We begin with a minibinder of 78 residues, modelled with its first and third helices lying against the strands and loops of a single-stranded DNA-binding protein from an unclassified Streptomyces.

Here is the target: MNDTQVTLVGFVATRIDFRETPSGPSARFRFAVTPRYLDRRTDTWTNGATSFYTVWARRSLAVNLAGSVSVGEPLVVHGRLRVRDDPADGERDRWFSADIEATAIGHDLNLGTAAFRRVVKTETPLMPNQKAAVV

And here is the starting design: PPDLSRLTEREVRQLFADVVLAGFRSAEQENTDRYMEALVAIHQFFRARGDEEMADDVRSSAEYFVARGGERYREDFQ

The predicted pose of the binder on its target:
Amino acid sequence: MNDTQVTLVGFVATRIDFRETPSGPSARFRFAVTPRYLDRRTDTWTNGATSFYTVWARRSLAVNLAGSVSVGEPLVVHGRLRVRDDPADGERDRWFSADIEATAIGHDLNLGTAAFRRVVKTETPLMPNQKAAVV
Amino acid sequence: PPDLSRLTEREVRQLFADVVLAGFRSAEQENTDRYMEALVAIHQFFRARGDEEMADDVRSSAEYFVARGGERYREDFQ
């Protein structure tokens, strides 16, 4: 296996953008992660600059994500790292952009609780994140 | 609203990330006005520079705070 796999802990920064595509359901959101590193001078862990990642989910994960997760929620995201240099955003100031093709996503329970519900067979909704939620 | 005119794009992107994370971690809704005033300024910064993707990201993040006591700011992100 020649893919770079990563596990990131962070917060959902934007709405889940759910779409039906020719290859099946797809979901996309921005994910805010604050890296930590050891400061050798103080022998303590310190926070680095917060970075945004673009997280992609496909098929059943996309459907379950769109029905389960909202802006501001803490997540653990595991998946494949895809690095893009994206200077086409106009400015020469590079906000380094990296995509994660998620294979597993869960709530980070350090900050709250989550209720698990086992998926049953249903038709995939066309726009679940816009009609999501029992109101 | 904060004056961001002396900040670079990189500094404003960092401010956006810091404000969003501080707000997501906060249990107190009394600070919502402070977060929203910052986000409105950040949104305007990116709109003025023609960065529609960043402006949309800011608006999308702001929805969290609109639902948590910031409803009066909803139209400031259009």
């Amino acid at each position: 296996m020649n893919d770079t796999q990563v596990t990131l802990v962070g917060f959902v920064a934007t709405r889940i953008d759910f779409r039906e595509t020719p290859s099946g359901p797809s979901a996309r959101f921005r994910f805010a992660v604050t890296p930590r590193y050891l400061d050798r001078r103080t022998d303590t862990w310190t926070n680095g600059a917060t970075s945004f990642y673009t997280v992609w989910a496909r098929r059943s994960l996309a459907v379950n994500l769109a029905g389960s997760v909202s802006v501001g929620e803490p997540l653990v995201v595991h998946g494949r790292l895809r690095v893009r240099d994206d200077p086409a955003d106009g400015e020469r100031d590079r906000w380094f952009s990296a995509d994660i093709e998620a294979t597993a996503i869960g709530h980070d329970l350090n900050l709250g609780t989550a209720a698990f519900r086992r998926v049953v067979k249903t038709e995939t909704p066309l726009m679940p994140n816009q009609k999501a939620a029992v109101v | 609203p904060p004056d961001l005119s002396r900040l670079t794009e990189r500094e404003v992107r960092q401010l956006f990330a810091d404000v969003v994370l501080a707000g997501f971690r906060s249990a107190e809704q009394e600070n919502t006005d402070r977060y929203m005033e910052a986000l409105v300024a950040i949104h305007q910064f990116f709109r003025a520079r023609g960065d529609e993707e960043m402006a949309d990201d800011v608006r999308s993040s702001a929805e969290y705070f609109v639902a948590r006591g910031g409803e009066r700011y909803r139209e400031d992100f259009q």

Along helix 1, the binder's F16, A17, L21, F24 and R25 cover a largely nonpolar stretch of the target, running from F52 and T50 across F11 to V71 and G72. Earlier in that helix, R10 pairs with target D93, and R13 leans on target W95. Helix 3 is more polar. Its D57 and E63 form salt bridges with target R30 and R15, respectively, S60 and S61 hydrogen-bond to the target's backbone, and Y64 rests on target V71 and G72.

Every structure here is predicted, and every verdict on binding is computed from those structures rather than measured.

Our first variant is R25W, in helix 1, where the binder's arginine lies against target F11. The substitution is predicted to impair binding, so we keep the starting design. Tryptophan still meets F11 and also reaches target L111, but the added contact brings no benefit. Perhaps a rigid, bulky ring suits this spot less well than a flexible, positively charged chain.

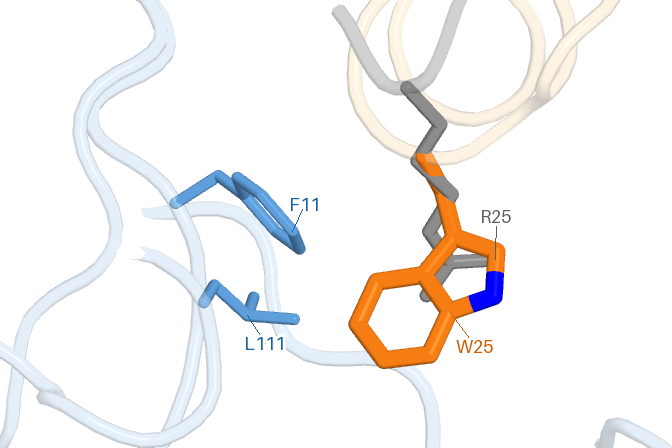
R25W is shown near target F11 and L111, with the old side chain in gray, the new one in orange and the target's residues in blue. Here and below, any dashes link polar atoms that lie close in one sampled model; the discussion ignores those that don't recur across predictions.

Over on helix 3, Y64F removes the hydroxyl from the tyrosine that rests on target V71 and G72. Predicted binding is stronger, and this becomes the best design so far. Phenylalanine touches the same residues, so the contacts alone don't explain the gain. One reasonable inference is that the ring does the useful work, while a hydroxyl is costly to hold against a fairly nonpolar patch.

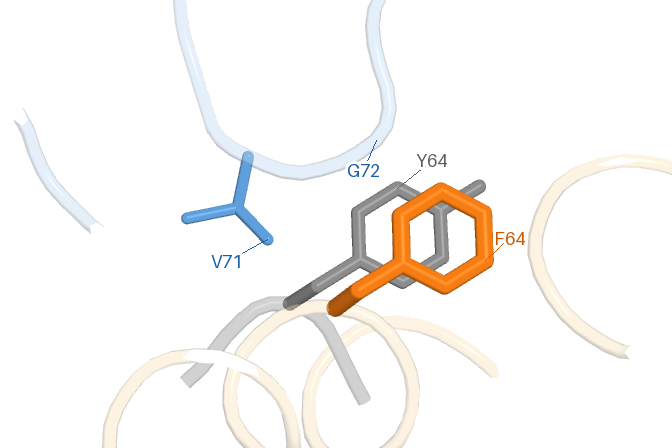
Y64F is shown beside target V71 and G72.

With F64 in place, consider A17E. This alanine in helix 1 tucks against target T50 and F52. The change is predicted to diminish binding, and alanine stays. Glutamate forms a salt bridge with target R30 and still touches F52, but the contact with T50 is gone. Fitting a larger, charged group into a snug site, and stripping away its water, probably costs more than the salt bridge returns.

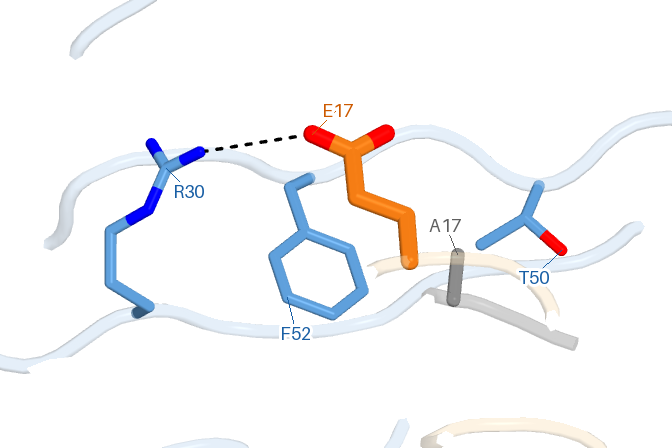
A17E appears among target R30, T50 and F52.

T8S takes a methyl group off a binder loop residue that has no lasting contact with the target. Predicted binding is essentially unchanged, and we keep threonine. Serine doesn't engage the target either, so the interface presumably has little to respond to.

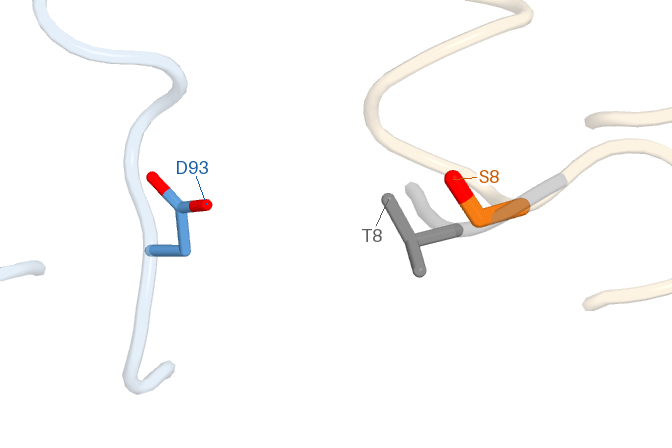
T8S is drawn with target D93.

Now take F16Y, which adds a hydroxyl to the helix 1 ring that sits against target F52. This is predicted to improve binding, and Y16 joins F64 in the best design so far. Tyrosine keeps the contact with F52, while the binder's V20 loses its own contact there. No new hydrogen bond appears, so the cause of the gain is unclear. Notice that the predictions favor a hydroxyl here and its removal at position 64, which suggests that the choice between these rings depends on their immediate surroundings.

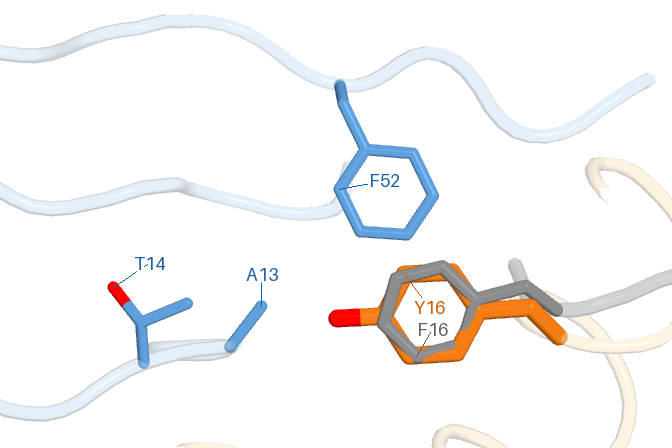
F16Y is shown with target A13, T14 and F52.

Further along helix 1, F24 spreads across target F11, A13, V71 and G72, and F24M trades its ring for a flexible chain. Predicted binding is weaker, so the substitution is dropped. Methionine holds on to F11, A13 and G72 but misses V71, and the binder's R25 comes off F11. Elsewhere, binder R10 meets target W95, binder Q14 hydrogen-bonds to the backbone of target T50, and binder R13 approaches the similarly charged target R30. Thinner coverage around F11 and V71 may be the cost in this particular design, though so much shifts that it is hard to isolate a cause.

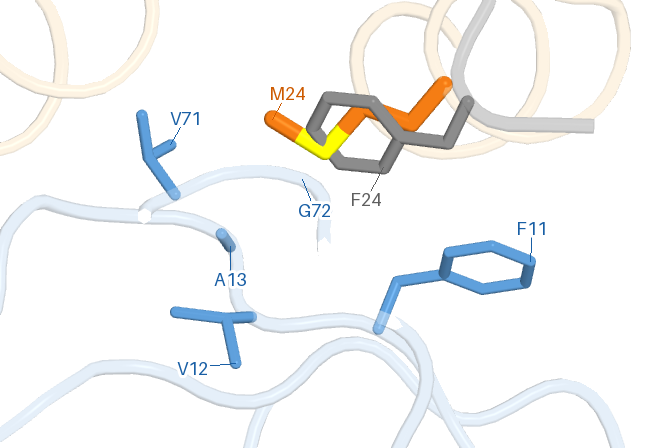
F24M is seen against target F11, V12, A13, V71 and G72.

S61T adds a methyl group to the helix 3 serine that hydrogen-bonds to the backbone of target A13. The variant is predicted to impair binding, and we stay with serine. Threonine preserves the hydrogen bond, but helix 1 sits differently: binder L21 leaves target F11 and T50 for T34, and binder F24 loses target V71. The branched side chain may be nudging the binder out of its fit, with effects felt on another helix.

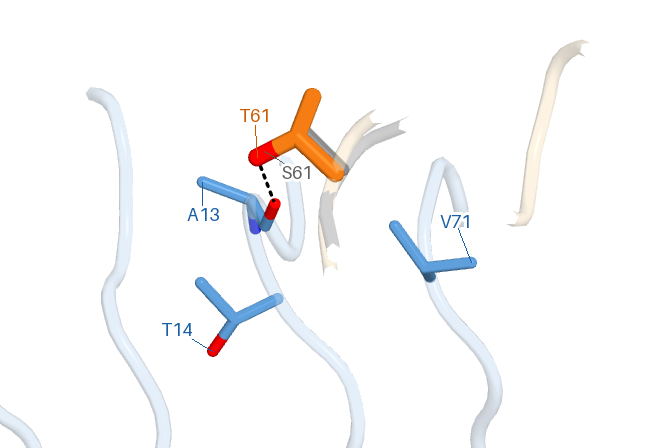
S61T appears with target A13, T14 and V71.

T8S comes up again, this time in the design carrying Y16, where the loop threonine still has no regular partner on the target. It makes no appreciable difference to predicted binding and is not carried forward. Serine again forms no stable contact, consistent with a position outside the working interface.

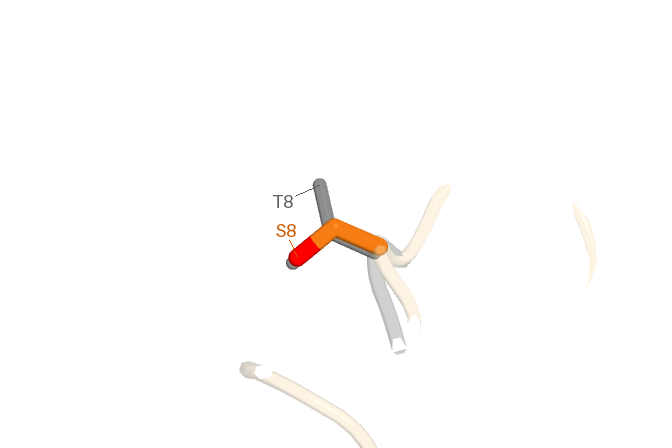
T8S is shown alone, with no target residue near enough to draw.

R25E reverses the charge of the binder arginine lying against target F11. Predicted binding weakens, and arginine is retained. Glutamate still touches F11, but binder L21 exchanges target T50 for T34, and binder R13 ends up near another positive charge, target R92. Since tryptophan and glutamate both reach F11 and both fall short, touching that ring is evidently not enough. Arginine's length or charge may matter, although the contacts don't tell us how.

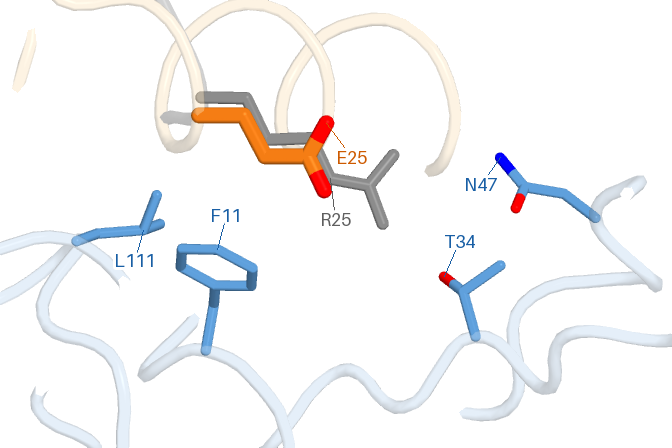
R25E is drawn among target F11, T34, N47 and L111.

Next is L21G. In the best design so far, this helix 1 leucine presses against target F11 and T50, and glycine removes the side chain altogether. The substitution is predicted to boost binding, so we carry G21 forward with Y16 and F64. Glycine itself only grazes target T34 and T50. Nearby, however, the binder's Q14 and D18 both gain hydrogen bonds to the backbone of T50, while its R13 draws near the like charge of target R30.

This deserves a pause, because glycine usually destabilizes a helix and gives up hydrophobic contact. A plausible reading is that leucine holds the helix slightly off the target, and removing it lets the polar neighbors settle onto the backbone.

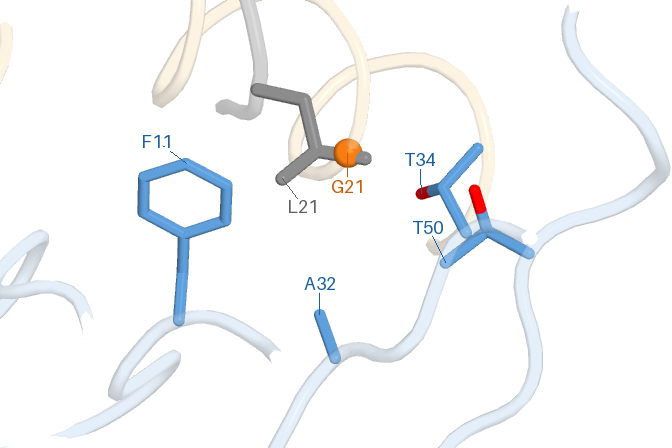
L21G is shown with target F11, A32, T34 and T50.

Back on helix 3, D57E lengthens the acid that touches target T14 and pairs with target R30. Predicted binding holds about level, so aspartate remains. Glutamate keeps both interactions and also lies against R30. It seems that either side chain can deliver the negative charge to the arginine.

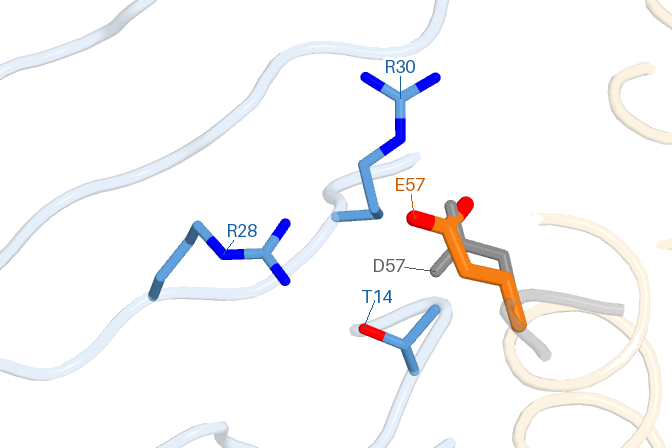
D57E appears beside target T14, R28 and R30.

Near the start of helix 1, E9S replaces a glutamate that makes no consistent contact with the target. The prediction hardly moves, and we keep E9. Serine merely brushes target D93, probably too lightly to matter.

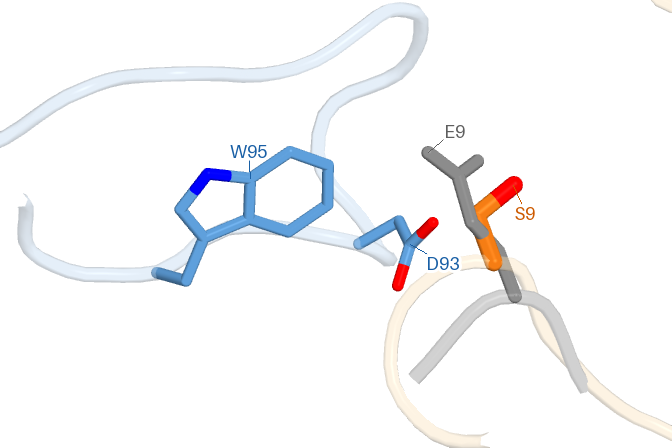
E9S is drawn with target D93 and W95.

F24I puts a branched aliphatic side chain in place of the binder ring covering target F11, A13, V71 and G72. Predicted binding is comparable to that of the best design so far, which keeps its phenylalanine. Isoleucine reaches only F11 and G72, but binder V20 picks up A13. Meanwhile, binder R25 moves away from F11 and from the positive charge of target R36, and hydrogen-bonds to target T34. These adjustments may make up for the smaller side chain.

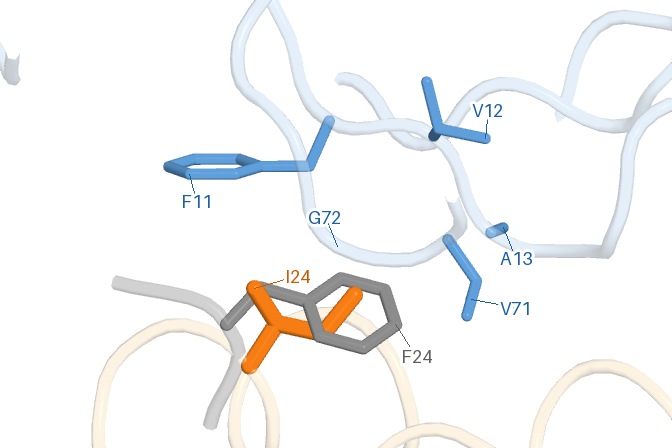
F24I is seen against target F11, V12, A13, V71 and G72.

With Y16R, the binder's tyrosine against target F52 becomes an arginine. This is predicted to diminish binding, and Y16 stays. Arginine still lies on F52, but it brings its positive charge close to target R30, even as binder R13 moves away from that residue. Charge repulsion and the loss of contact between aromatic rings are both likely contributors, and this variant cannot separate them.

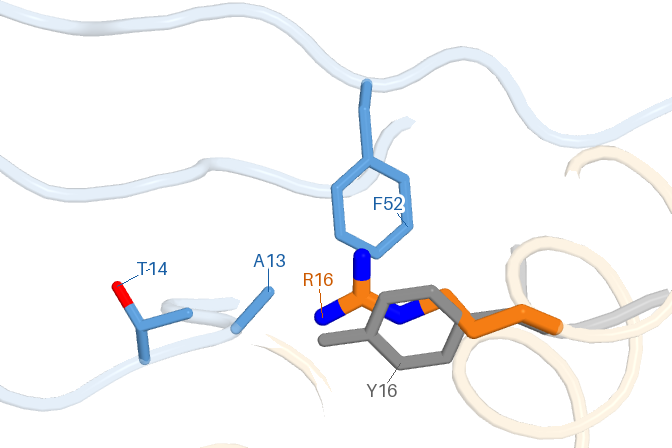
Y16R is shown with target A13, T14 and F52.

We return to F24M, now in the design containing G21, with the phenylalanine again spanning target F11, A13, V71 and G72. This time predicted binding is about the same, and F24 is kept. Methionine misses V71 just as before, but binder R25 stays on F11, binder V20 gains contact with A13, and binder D57 forms a salt bridge with target R28. The two designs receiving this substitution differ only at position 21. So the cost of losing the ring appears to depend on that neighbor, perhaps because the hydrogen bonds to target T50 now help to hold the helix.

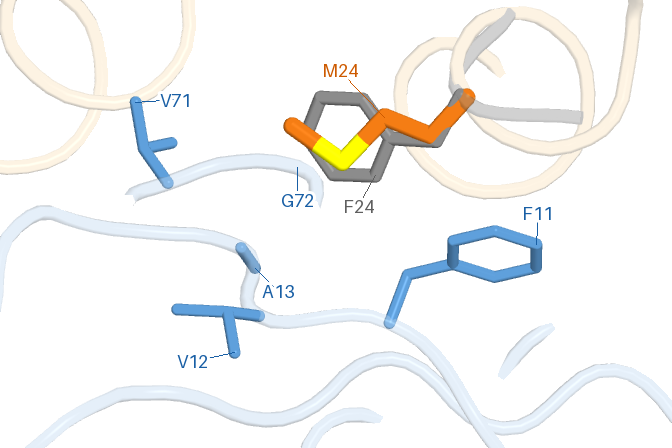
F24M appears with target F11, V12, A13, V71 and G72.

E9K reverses the charge on the helix 1 glutamate that has no settled partner. Predicted binding shows no real change, and the substitution is set aside. Yet lysine lies against target D89 and forms a salt bridge with it, a backbone hydrogen bond links position 9 to target D93, and binder E53 pairs with target R28. Polar interactions at the rim of an interface compete with water, which may be why these add so little.

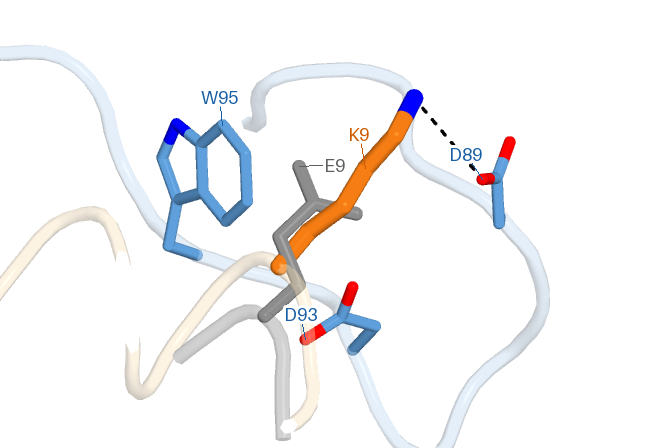
E9K is drawn near target D89, D93 and W95.

In helix 3, D56E extends an aspartate that has no sustained contact with the target. The effect on predicted binding is negligible, so we keep D56. Glutamate finds no steady partner either, and with the charge preserved there is probably little for the target to sense.

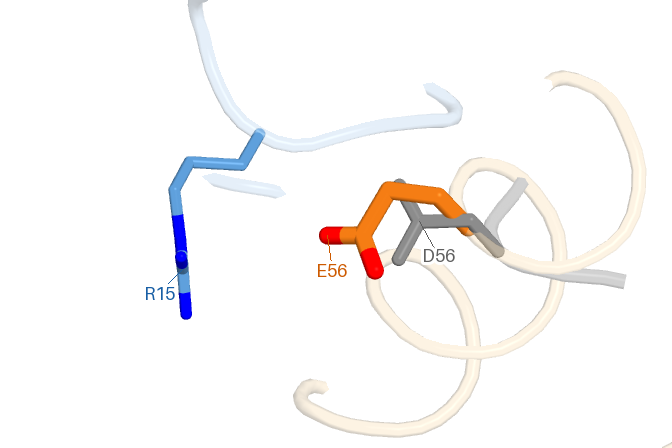
D56E is shown beside target R15.

F64I replaces the helix 3 ring resting on target V71 and G72. The substitution is predicted to impair binding, and phenylalanine stays. Isoleucine makes only glancing contact with those residues. Binder V20 gains target A13 and binder D57 pairs with target R28, but this is apparently not enough to compensate. Taken with Y64F, the result suggests that this position needs reach as well as nonpolar character.

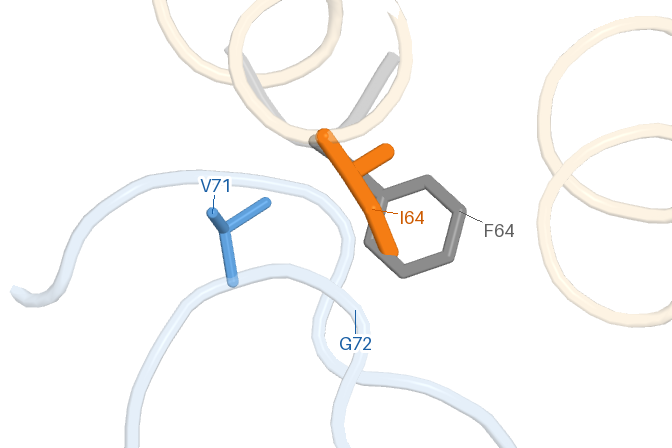
F64I appears with target V71 and G72.

Now consider D18F, at the helix 1 aspartate that hydrogen-bonds to the backbone of target T50. Predicted binding is far weaker, and aspartate is retained. Phenylalanine finds no stable contact, and binder Q14 loses its own hydrogen bond to T50 as well. The ring cannot replace the aspartate's bond, and its bulk may keep the helix from seating. That supports the idea that these backbone bonds underlie the gain from L21G.

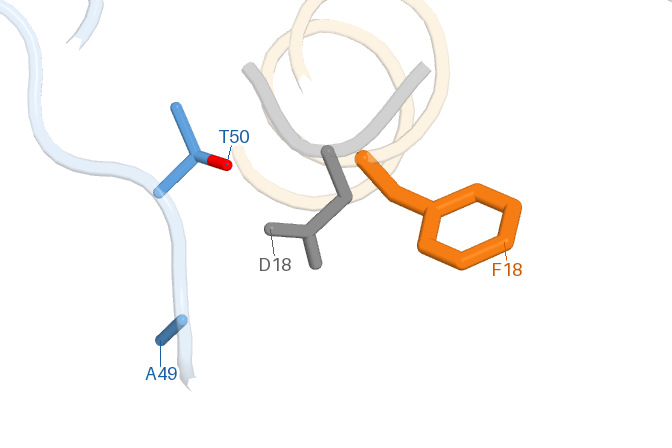
D18F is drawn with target A49 and T50.

The best design overall therefore carries F16Y/L21G/Y64F. Its predicted binding is far stronger than that of the starting design, and its interface is modelled with confidence.

Here is its sequence: PPDLSRLTEREVRQLYADVVGAGFRSAEQENTDRYMEALVAIHQFFRARGDEEMADDVRSSAEFFVARGGERYREDFQ

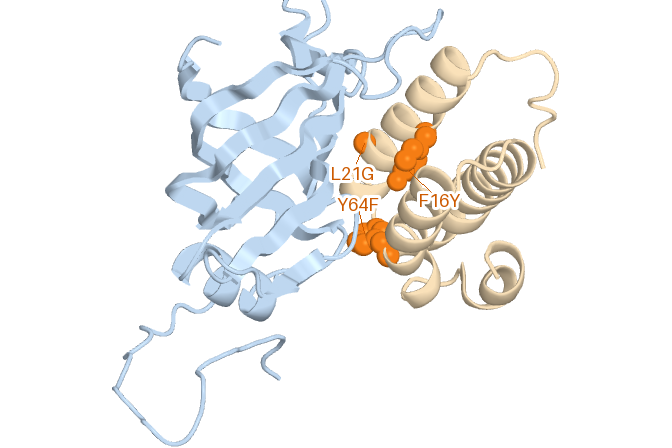
The whole final complex is shown with the target in pale blue, the binder in pale orange and the changed positions, F16Y/L21G/Y64F, as orange spheres.

So what does this target want from a binder? On helix 1, the predictions favor a close approach to target T50, with binder Q14 and D18 hydrogen-bonding to its backbone and small residues, A17 and G21, alongside. They favor an aromatic ring at binder position 16 against target F52, tyrosine ahead of phenylalanine, and V20 also touches F52 in the final model. Over target F11, they favor arginine at position 25 and a hydrophobic residue at 24, where isoleucine or methionine does about as well as phenylalanine once G21 is present.

On helix 3, the predictions favor phenylalanine at 64 against target V71 and G72, serine at 61 against the backbone of target A13, and either acid at 57 facing target R30. Binder S60 and E63 engage target R15 in both the starting and final models, though neither is tested. The substitutions tried at binder positions 8, 9 and 56 make little difference.

What the predictions disfavor most is a bulky nonpolar ring in place of D18. They also argue against leucine at 21, glutamate at 17, arginine at 16, tryptophan or glutamate at 25, threonine at 61 and isoleucine at 64. On this surface, an extra salt bridge is no guarantee of stronger predicted binding, and the models favor well-fitted rings and room for the helix to reach the target's backbone.